# Designing a minibinder for a nuclear transport factor 2 family protein

The target, a nuclear transport factor 2 family protein from Carboxylicivirga: MKTFSNFKANKDIKPIKDVLDTLVIAQESGDINAFSKCFYKGNNITNIGTDIDEIWHDWESFYSSIKPALSSNSNYTIATKDTHINLSKNKDVAWYYQLLDTSIETKGEQQRLEGFRHTGVLEKINNSWQIVQSHVSLPDNNFRQA

The starting design, a 70-residue minibinder: SFRDAVERHLEGLSPEEIERIAASPEAQVDFAESVLEAEGGRYTWRDAIALLVFFGALYRLVRRVLRRKQ

The two are predicted to dock like this:
């Protein structure tokens, strides 16, 4: 095993992982400003959530949908179980997946949903890594009737 | 679907009740739980959590129903 290659890749990867970690924390805390800083604010991006009406093709529609929902205090937590990041040869595009588990407390009980897949693409724009595409999904355990 | 069940249950509420659900995440979780119970085990917390986390699907559905009733 060549440890020097892994060490260099880890240095290049860290600022990308920092964006993804910031996004998790922003969602847990309802911090719209930290949330917003993670994303490229353009007209040709795509963000996709778990529900049928959660597909956005520009920043303005994404932000206007998310801001009021995120501004409500959240009572769920997100545990990052795995993060895997790849870089383009020129180190200006990255793609990733994360495995995320969630937990909500209700009536003193913890309700957990494991196995969310969060995948996407970042671009380095003005020396800042920004998400240009994101997609959150669940494994197909509940769609067998469709 | 659980989303359709949530919408049906919301349609049966007053605008004031729906506003209370929209006002706090705790109220939204409590409401989702009440729908799970009313549906007699047809849905699970997997269905409910999928609407509650990340991008606020339940909140947006609640707001959509509220707008229709105003």
């Amino acid at each position: 095993m060549k440890t020097f290659s892994n060490f260099k890749a880890n240095k290049d990867i860290k600022p990308i992982k920092d964006v993804l970690d910031t996004l998790v924390i922003a969602q847990e805390s309802g911090d719209i400003n930290a949330f917003s800083k993670c994303f490229y604010k353009g007209n040709n991006i795509t963000n996709i959530g778990t529900d049928i009406d959660e597909i956005w093709h520009d920043w303005e529609s994404f932000y206007s949908s998310i801001k009021p929902a995120l501004s409500s205090n959240s009572n769920y937590t997100i545990a990052t179980k795995d993060t895997h990041i790849n870089l383009s040869k020129n180190k200006d595009v990255a793609w990733y997946y994360q495995l995320l588990d969630t937990s909500i407390e209700t009536k003193g009980e913890q309700q957990r949903l494991e196995g969310f897949r969060h995948t996407g693409v970042l671009e380095k724009i003005n020396n800042s890594w920004q998400i240009v595409q994101s997609h959150v999904s669940l494994p197909d355990n509940n769609f067998r009737q469709a | 679907s659980f989303r359709d069940a949530v919408e049906r249950h919301l349609e049966g509420l007053s605008p004031e009740e729906i506003e209370r659900i929209a006002a706090s995440p705790e109220a939204q979780v409590d409401f989702a739980e009440s729908v799970l119970e009313a549906e007699g085990g047809r849905y699970t917390w997997r269905d409910a959590i999928a609407l509650l986390v990340f991008f606020g699907a339940l909140y947006r559905l609640v707001r959509r129903v509220l707008r229709r009733k105003q």

The site combines a hydrophobic patch (target F35, F62, I66, I78, L100, F116 and V136), an acidic loop (D51, D53 and E54) and a stretch of strands carrying I104 and L113. The binder presents V53, F54 and F55 from the loop between its fourth and fifth helices. Every structure and outcome here is computed, not measured.

Each trial modifies the current lead, initially the starting design, and is compared with it.

## Trial 1: R to I at position 60

Q: Does this replacement improve predicted binding?

A: No, it falls sharply. Binder R60, in helix 5, forms salt bridges with target D53 and E54 and packs against W56. With isoleucine, no reliable complex is modelled, probably because a short, uncharged side chain cannot pair with the acidic loop.

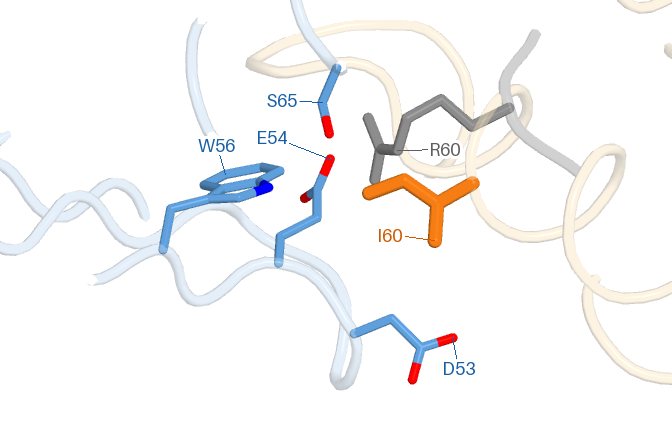
R to I at position 60 near target D53, E54 and W56, with the old side chain gray, the new one orange and target residues blue. Each close-up shows one of several predicted models, with close polar atoms joined by dashes; only those that persist from model to model count as bonds in the text.

## Trial 2: F to M at position 55

Q: What is the verdict on this replacement?

A: Unfavorable: predicted binding is much weaker. Binder F55 nestles among target F35, W56, F62, I66 and V136, whereas the methionine variant finds no dependable placement. Methionine is also hydrophobic, so the pocket seems to need the ring's shape and bulk.

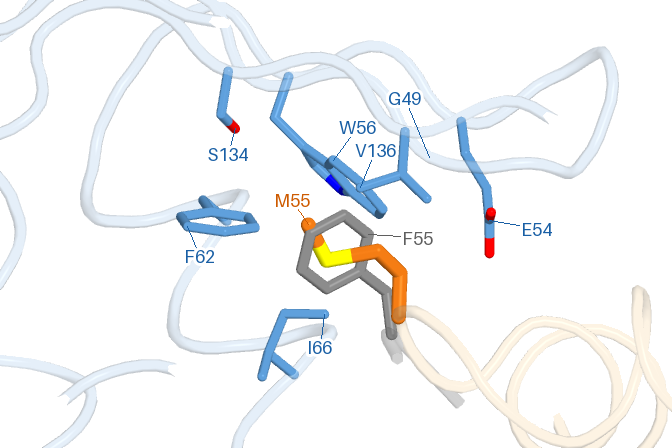
F to M at position 55, with target W56, F62, I66 and V136.

## Trial 3: L to M at position 52

Q: If only improvements are worth keeping, does this one qualify?

A: It does; predicted binding rises, and this becomes the current lead. Both side chains, in helix 4, rest against target I104. Binder F55 gains contact with target E54, while binder V29 loses I104. Flexible methionine may let the interface settle better, though the contacts offer no clear explanation.

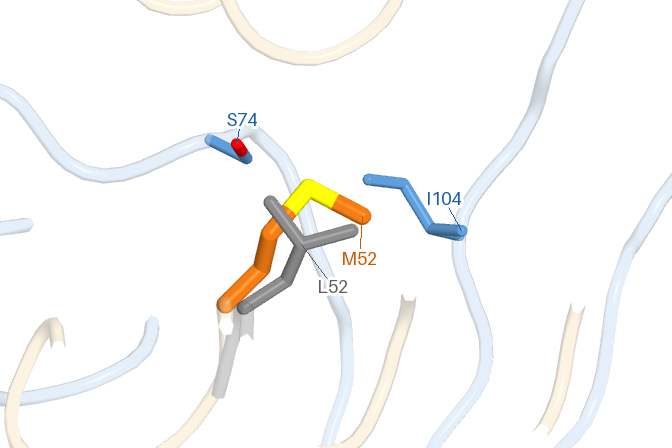
L to M at position 52, with target S74 and I104.

## Trial 4: G to E at position 41, R to K at position 42, R to H at position 60

Q: Do these replacements give the target a stronger partner?

A: No, a weaker one is predicted. Binder loop positions 41 and 42 make little or no contact before or after. H60 hydrogen-bonds to target S65 and packs on A69, but gives up the salt bridges to D53 and E54. Lost charge pairing is a plausible cause, although it is not isolated here.

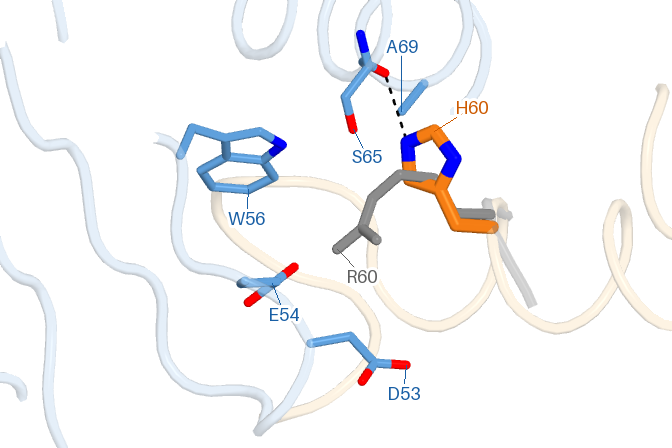
R to H at position 60, with target D53, E54, S65 and A69.

## Trial 5: V to I at position 29, A to P at position 50

Q: Would one expect this variant to bind less well than the current lead?

A: No, better binding is expected, and both replacements are carried forward. In helix 3, binder V29 only grazes target I104 and T106, while the larger isoleucine packs against both. In helix 4, P50 firms up alanine's faint contacts, packing on target L113 and making a backbone hydrogen bond to T50. Either or both may help by filling gaps.

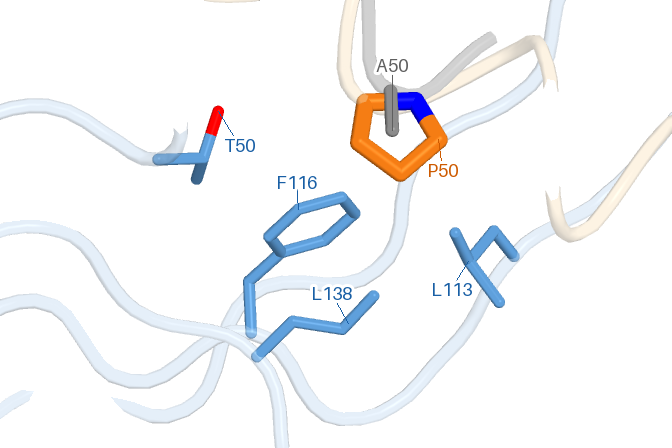
A to P at position 50, with target T50, L113 and L138.

## Trial 6: I to L at position 18, A to G at position 27, R to K at position 64

Q: Does this set strengthen predicted binding?

A: Yes, and it becomes the current lead. Binder positions 18 and 27, in helices 2 and 3, have no lasting target contact either way. In helix 5, K64 merely brushes target D53, where arginine formed a salt bridge. Binder P50 gains target L138 but loses its bond to T50, and binder Y59 gains target S72. These shifts do not readily explain the improvement.

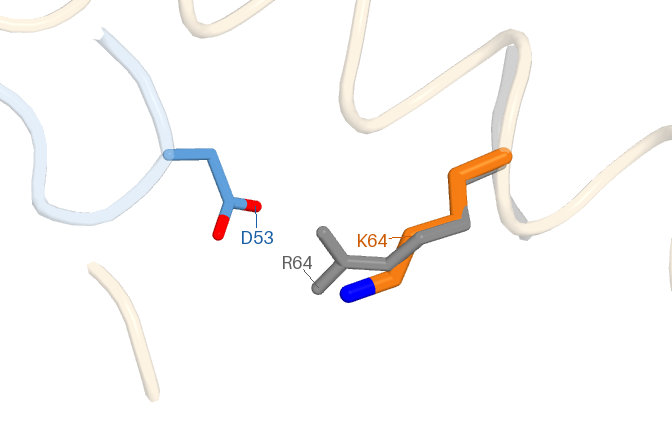
R to K at position 64, with target D53.

## Trial 7: P to Q at position 25, P to W at position 50, M to L at position 52

Q: How does this combination fare?

A: Unfavorably: modelled binding weakens. In helix 3, binder Q25 trades proline's packing on target S72, N73 and S74 for a hydrogen bond to the N75 backbone. Binder W50 reaches target F116 and F143 but leaves L113. L52 loses methionine's hold on target I104 and the backbone bond it has by now formed with S74. Tryptophan's broader contact apparently does not offset these losses.

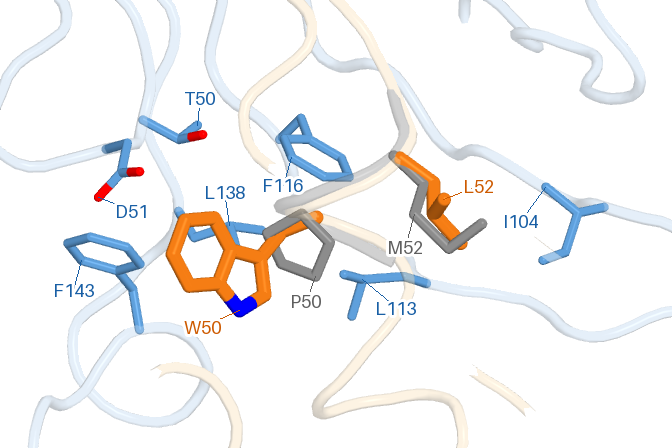
P to W at position 50 and M to L at position 52, with target I104, L113, F116 and F143.

## Trial 8: V to H at position 53, F to H at position 55

Q: Does this pair earn a place in the design?

A: It does not; predicted binding drops steeply. Binder H53 adds a hydrogen bond to target T102 but loses valine's packing on I104 and F116. H55 keeps most of phenylalanine's neighbors but loses target F35. Burying polar rings in this hydrophobic patch is probably costly.

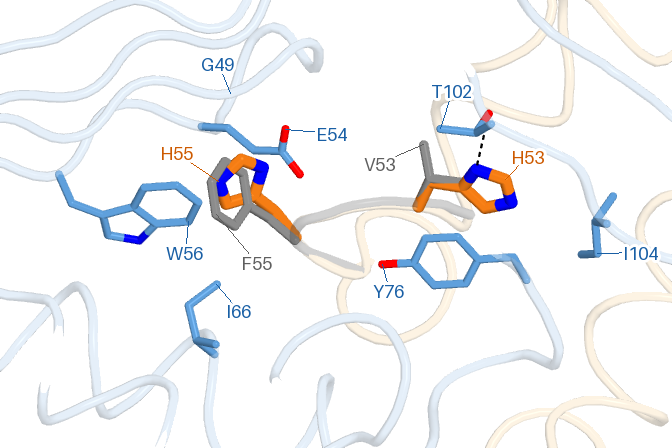
V to H at position 53 and F to H at position 55, with target W56, I66, T102 and I104.

## Trial 9: E to M at position 33, I to V at position 49, R to E at position 60

Q: Is this a stronger partner than the current lead?

A: No, it is predicted to be far weaker, with no trustworthy bound structure. In the current lead, binder E33 (helix 3) pairs with target K107, I49 (helix 4) packs along target Q111 to L113, and R60 pairs with target E54. The replacements remove both charge pairs, shorten residue 49 and put an acid near the acidic loop. Any of these could contribute.

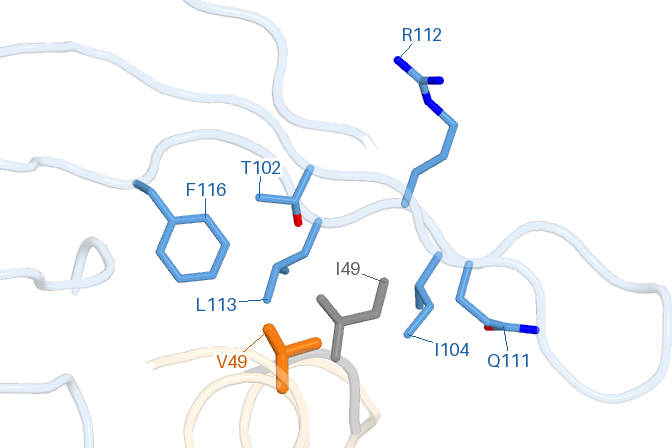
I to V at position 49, with target Q111, R112 and L113.

## Trial 10: P to K at position 25, R to E at position 46, P to G at position 50

Q: Should one anticipate weaker binding here?

A: Yes, much weaker binding is anticipated. Binder K25 makes a backbone hydrogen bond with target S72 but keeps proline's packing only at N73. E46, in helix 4, lies against target L113 as arginine does. G50 loses proline's packing on target L113 and L138. Losing both prolines may cost rigidity as well as contact.

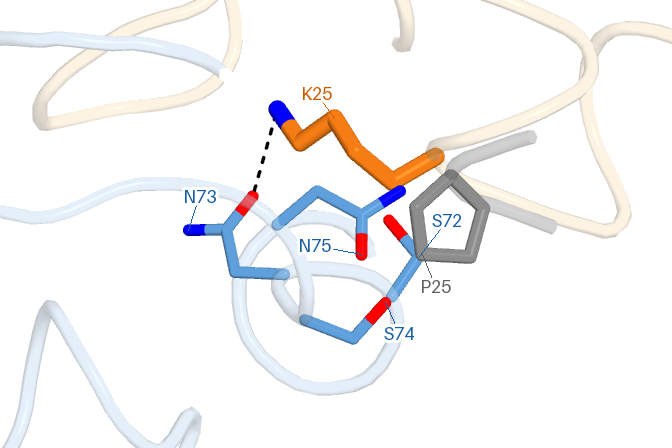
P to K at position 25, with target S72, N73 and S74.

## Trial 11: E to Y at position 33, Y to F at position 59, R to Y at position 60

Q: Does predicted binding go up with these replacements?

A: No, it goes far down, and the binder's placement becomes uncertain. The tyrosines cannot reproduce the salt bridges to target K107 and E54. F59, in helix 5, removes the hydroxyl from a ring that lies against target P68, A69 and S72. The lost charges are the likelier cause, though the effects cannot be separated.

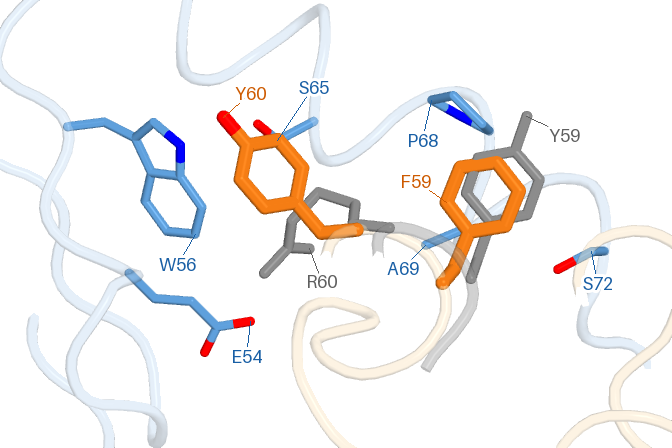
Y to F at position 59 and R to Y at position 60, with target E54, W56, P68 and A69.

## Trial 12: P to A at position 25, E to L at position 33, F to L at position 55

Q: What is the verdict on this trio?

A: Strongly unfavorable for predicted binding; no convincing complex emerges. The variant gives up the proline against target S72 to S74, the charge facing K107 and the ring beside F35 and F62. Trial 2 suggests that losing the ring could be enough.

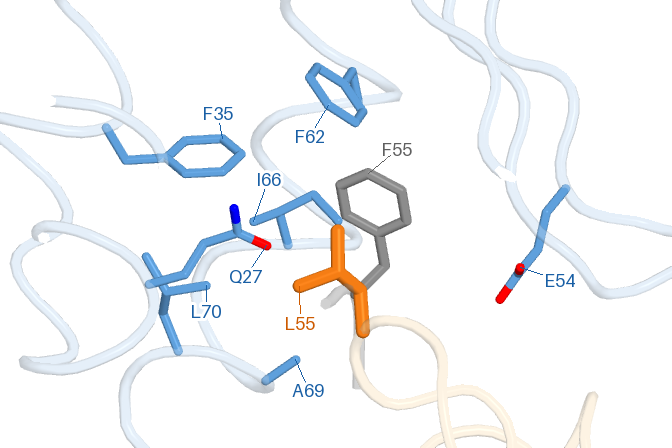
F to L at position 55, with target F35, F62 and I66.

## Trial 13: R to S at position 3, D to R at position 30, E to Q at position 33

Q: Does this set qualify as an improvement?

A: It does not; computed binding is far lower. Binder R3, in helix 1, forms salt bridges with target D51 and D53, whereas serine hardly reaches D51. Binder Q33 keeps only a glancing contact with target K107, and position 30 makes no steady contact either way. The lost charge pairs are the probable explanation.

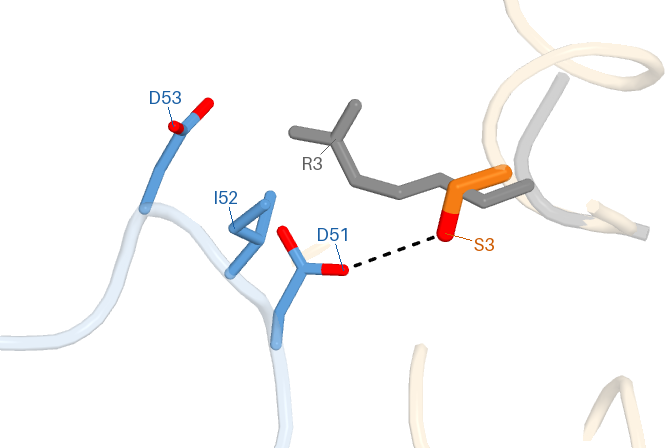
R to S at position 3, with target D51, I52 and D53.

## Trial 14: F to L at position 54, Y to Q at position 59

Q: Does the target gain a stronger partner?

A: No, the prediction is a weaker one. Binder L54 keeps the backbone bond to target Y76 and adds one to Q27, but loses phenylalanine's packing on L100 and T102. Binder Q59 retains target P68 and A69 but loses S72. The smaller side chains seem to cover these surfaces less well.

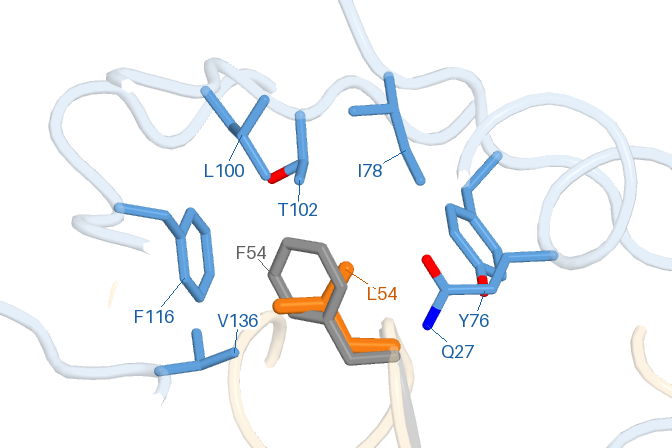
F to L at position 54, with target Q27, Y76, L100 and T102.

## Trial 15: E to L at position 33, L to F at position 51

Q: Would one expect this pair to weaken binding?

A: Yes, a large loss is expected, and no reliable arrangement is found. Binder L33 cannot form a salt bridge with target K107. In helix 4, binder L51 only skims target D51, and a bulkier ring might crowd that spot. Either replacement could be responsible.

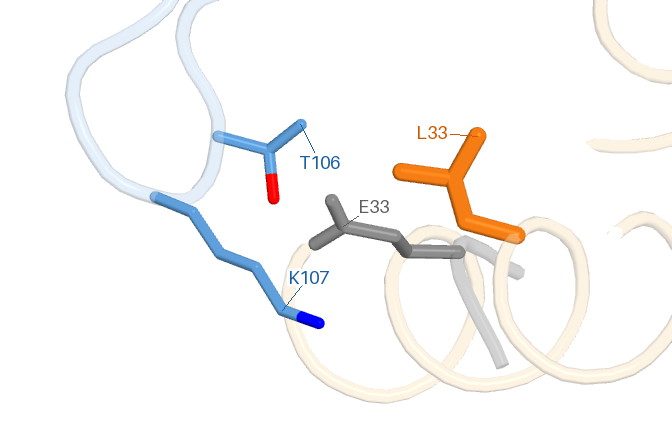
E to L at position 33, with target T106 and K107.

## Trial 16: R to Q at position 46

Q: Does this replacement improve predicted binding?

A: No, it stays about the same, so the current lead is kept. Binder Q46 preserves arginine's packing on target L113 and adds a hydrogen bond to the R112 backbone. A positive charge appears unnecessary here.

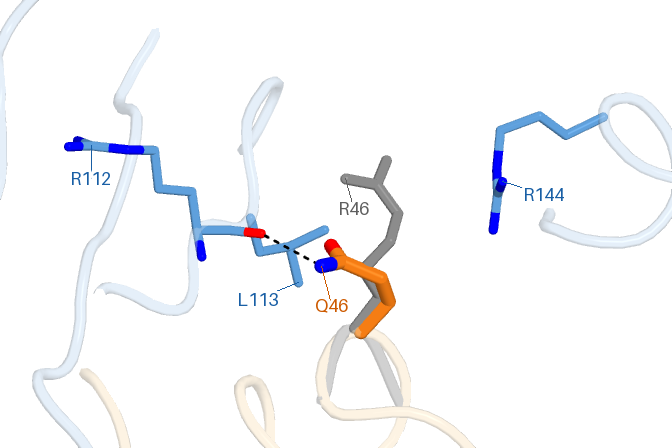
R to Q at position 46, with target R112 and L113.

## The final design

The best design comes from trial 6 and also carries the replacements from trials 3 and 5. Its interface is modelled with confidence, and it is predicted to bind far better than the starting design.

Its sequence: SFRDAVERHLEGLSPEELERIAASPEGQIDFAESVLEAEGGRYTWRDAIPLMVFFGALYRLVRKVLRRKQ

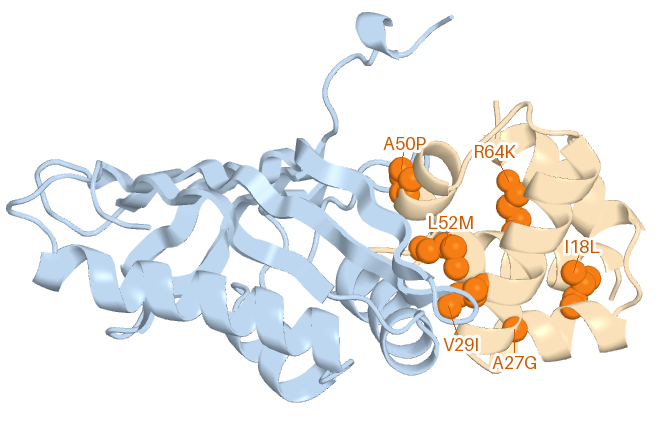
The final complex, with the target pale blue, the binder pale orange and side chains that differ from the start as orange spheres.

## What this target wants

The predictions favor a nonpolar binder loop in the hydrophobic patch: V53, F54 and especially F55, where even methionine alone does badly. Around it, they favor close packing, with binder M52 and I29 on target I104, P50 on L113 and L138, and P25 and Y59 near S72. Of these surrounding positions, only 52 is tested alone.

They also favor complementary charges: binder R60 and R3 at the acidic loop, and E33 opposite target K107. The evidence is firmest for R60, since R3 and E33 change only alongside other residues. Binder position 46 tolerates glutamine, and the salt bridge from position 64 appears dispensable.

The predictions argue against polar or smaller side chains in the hydrophobic patch, and against trading close packing or the main salt bridges for new hydrogen bonds.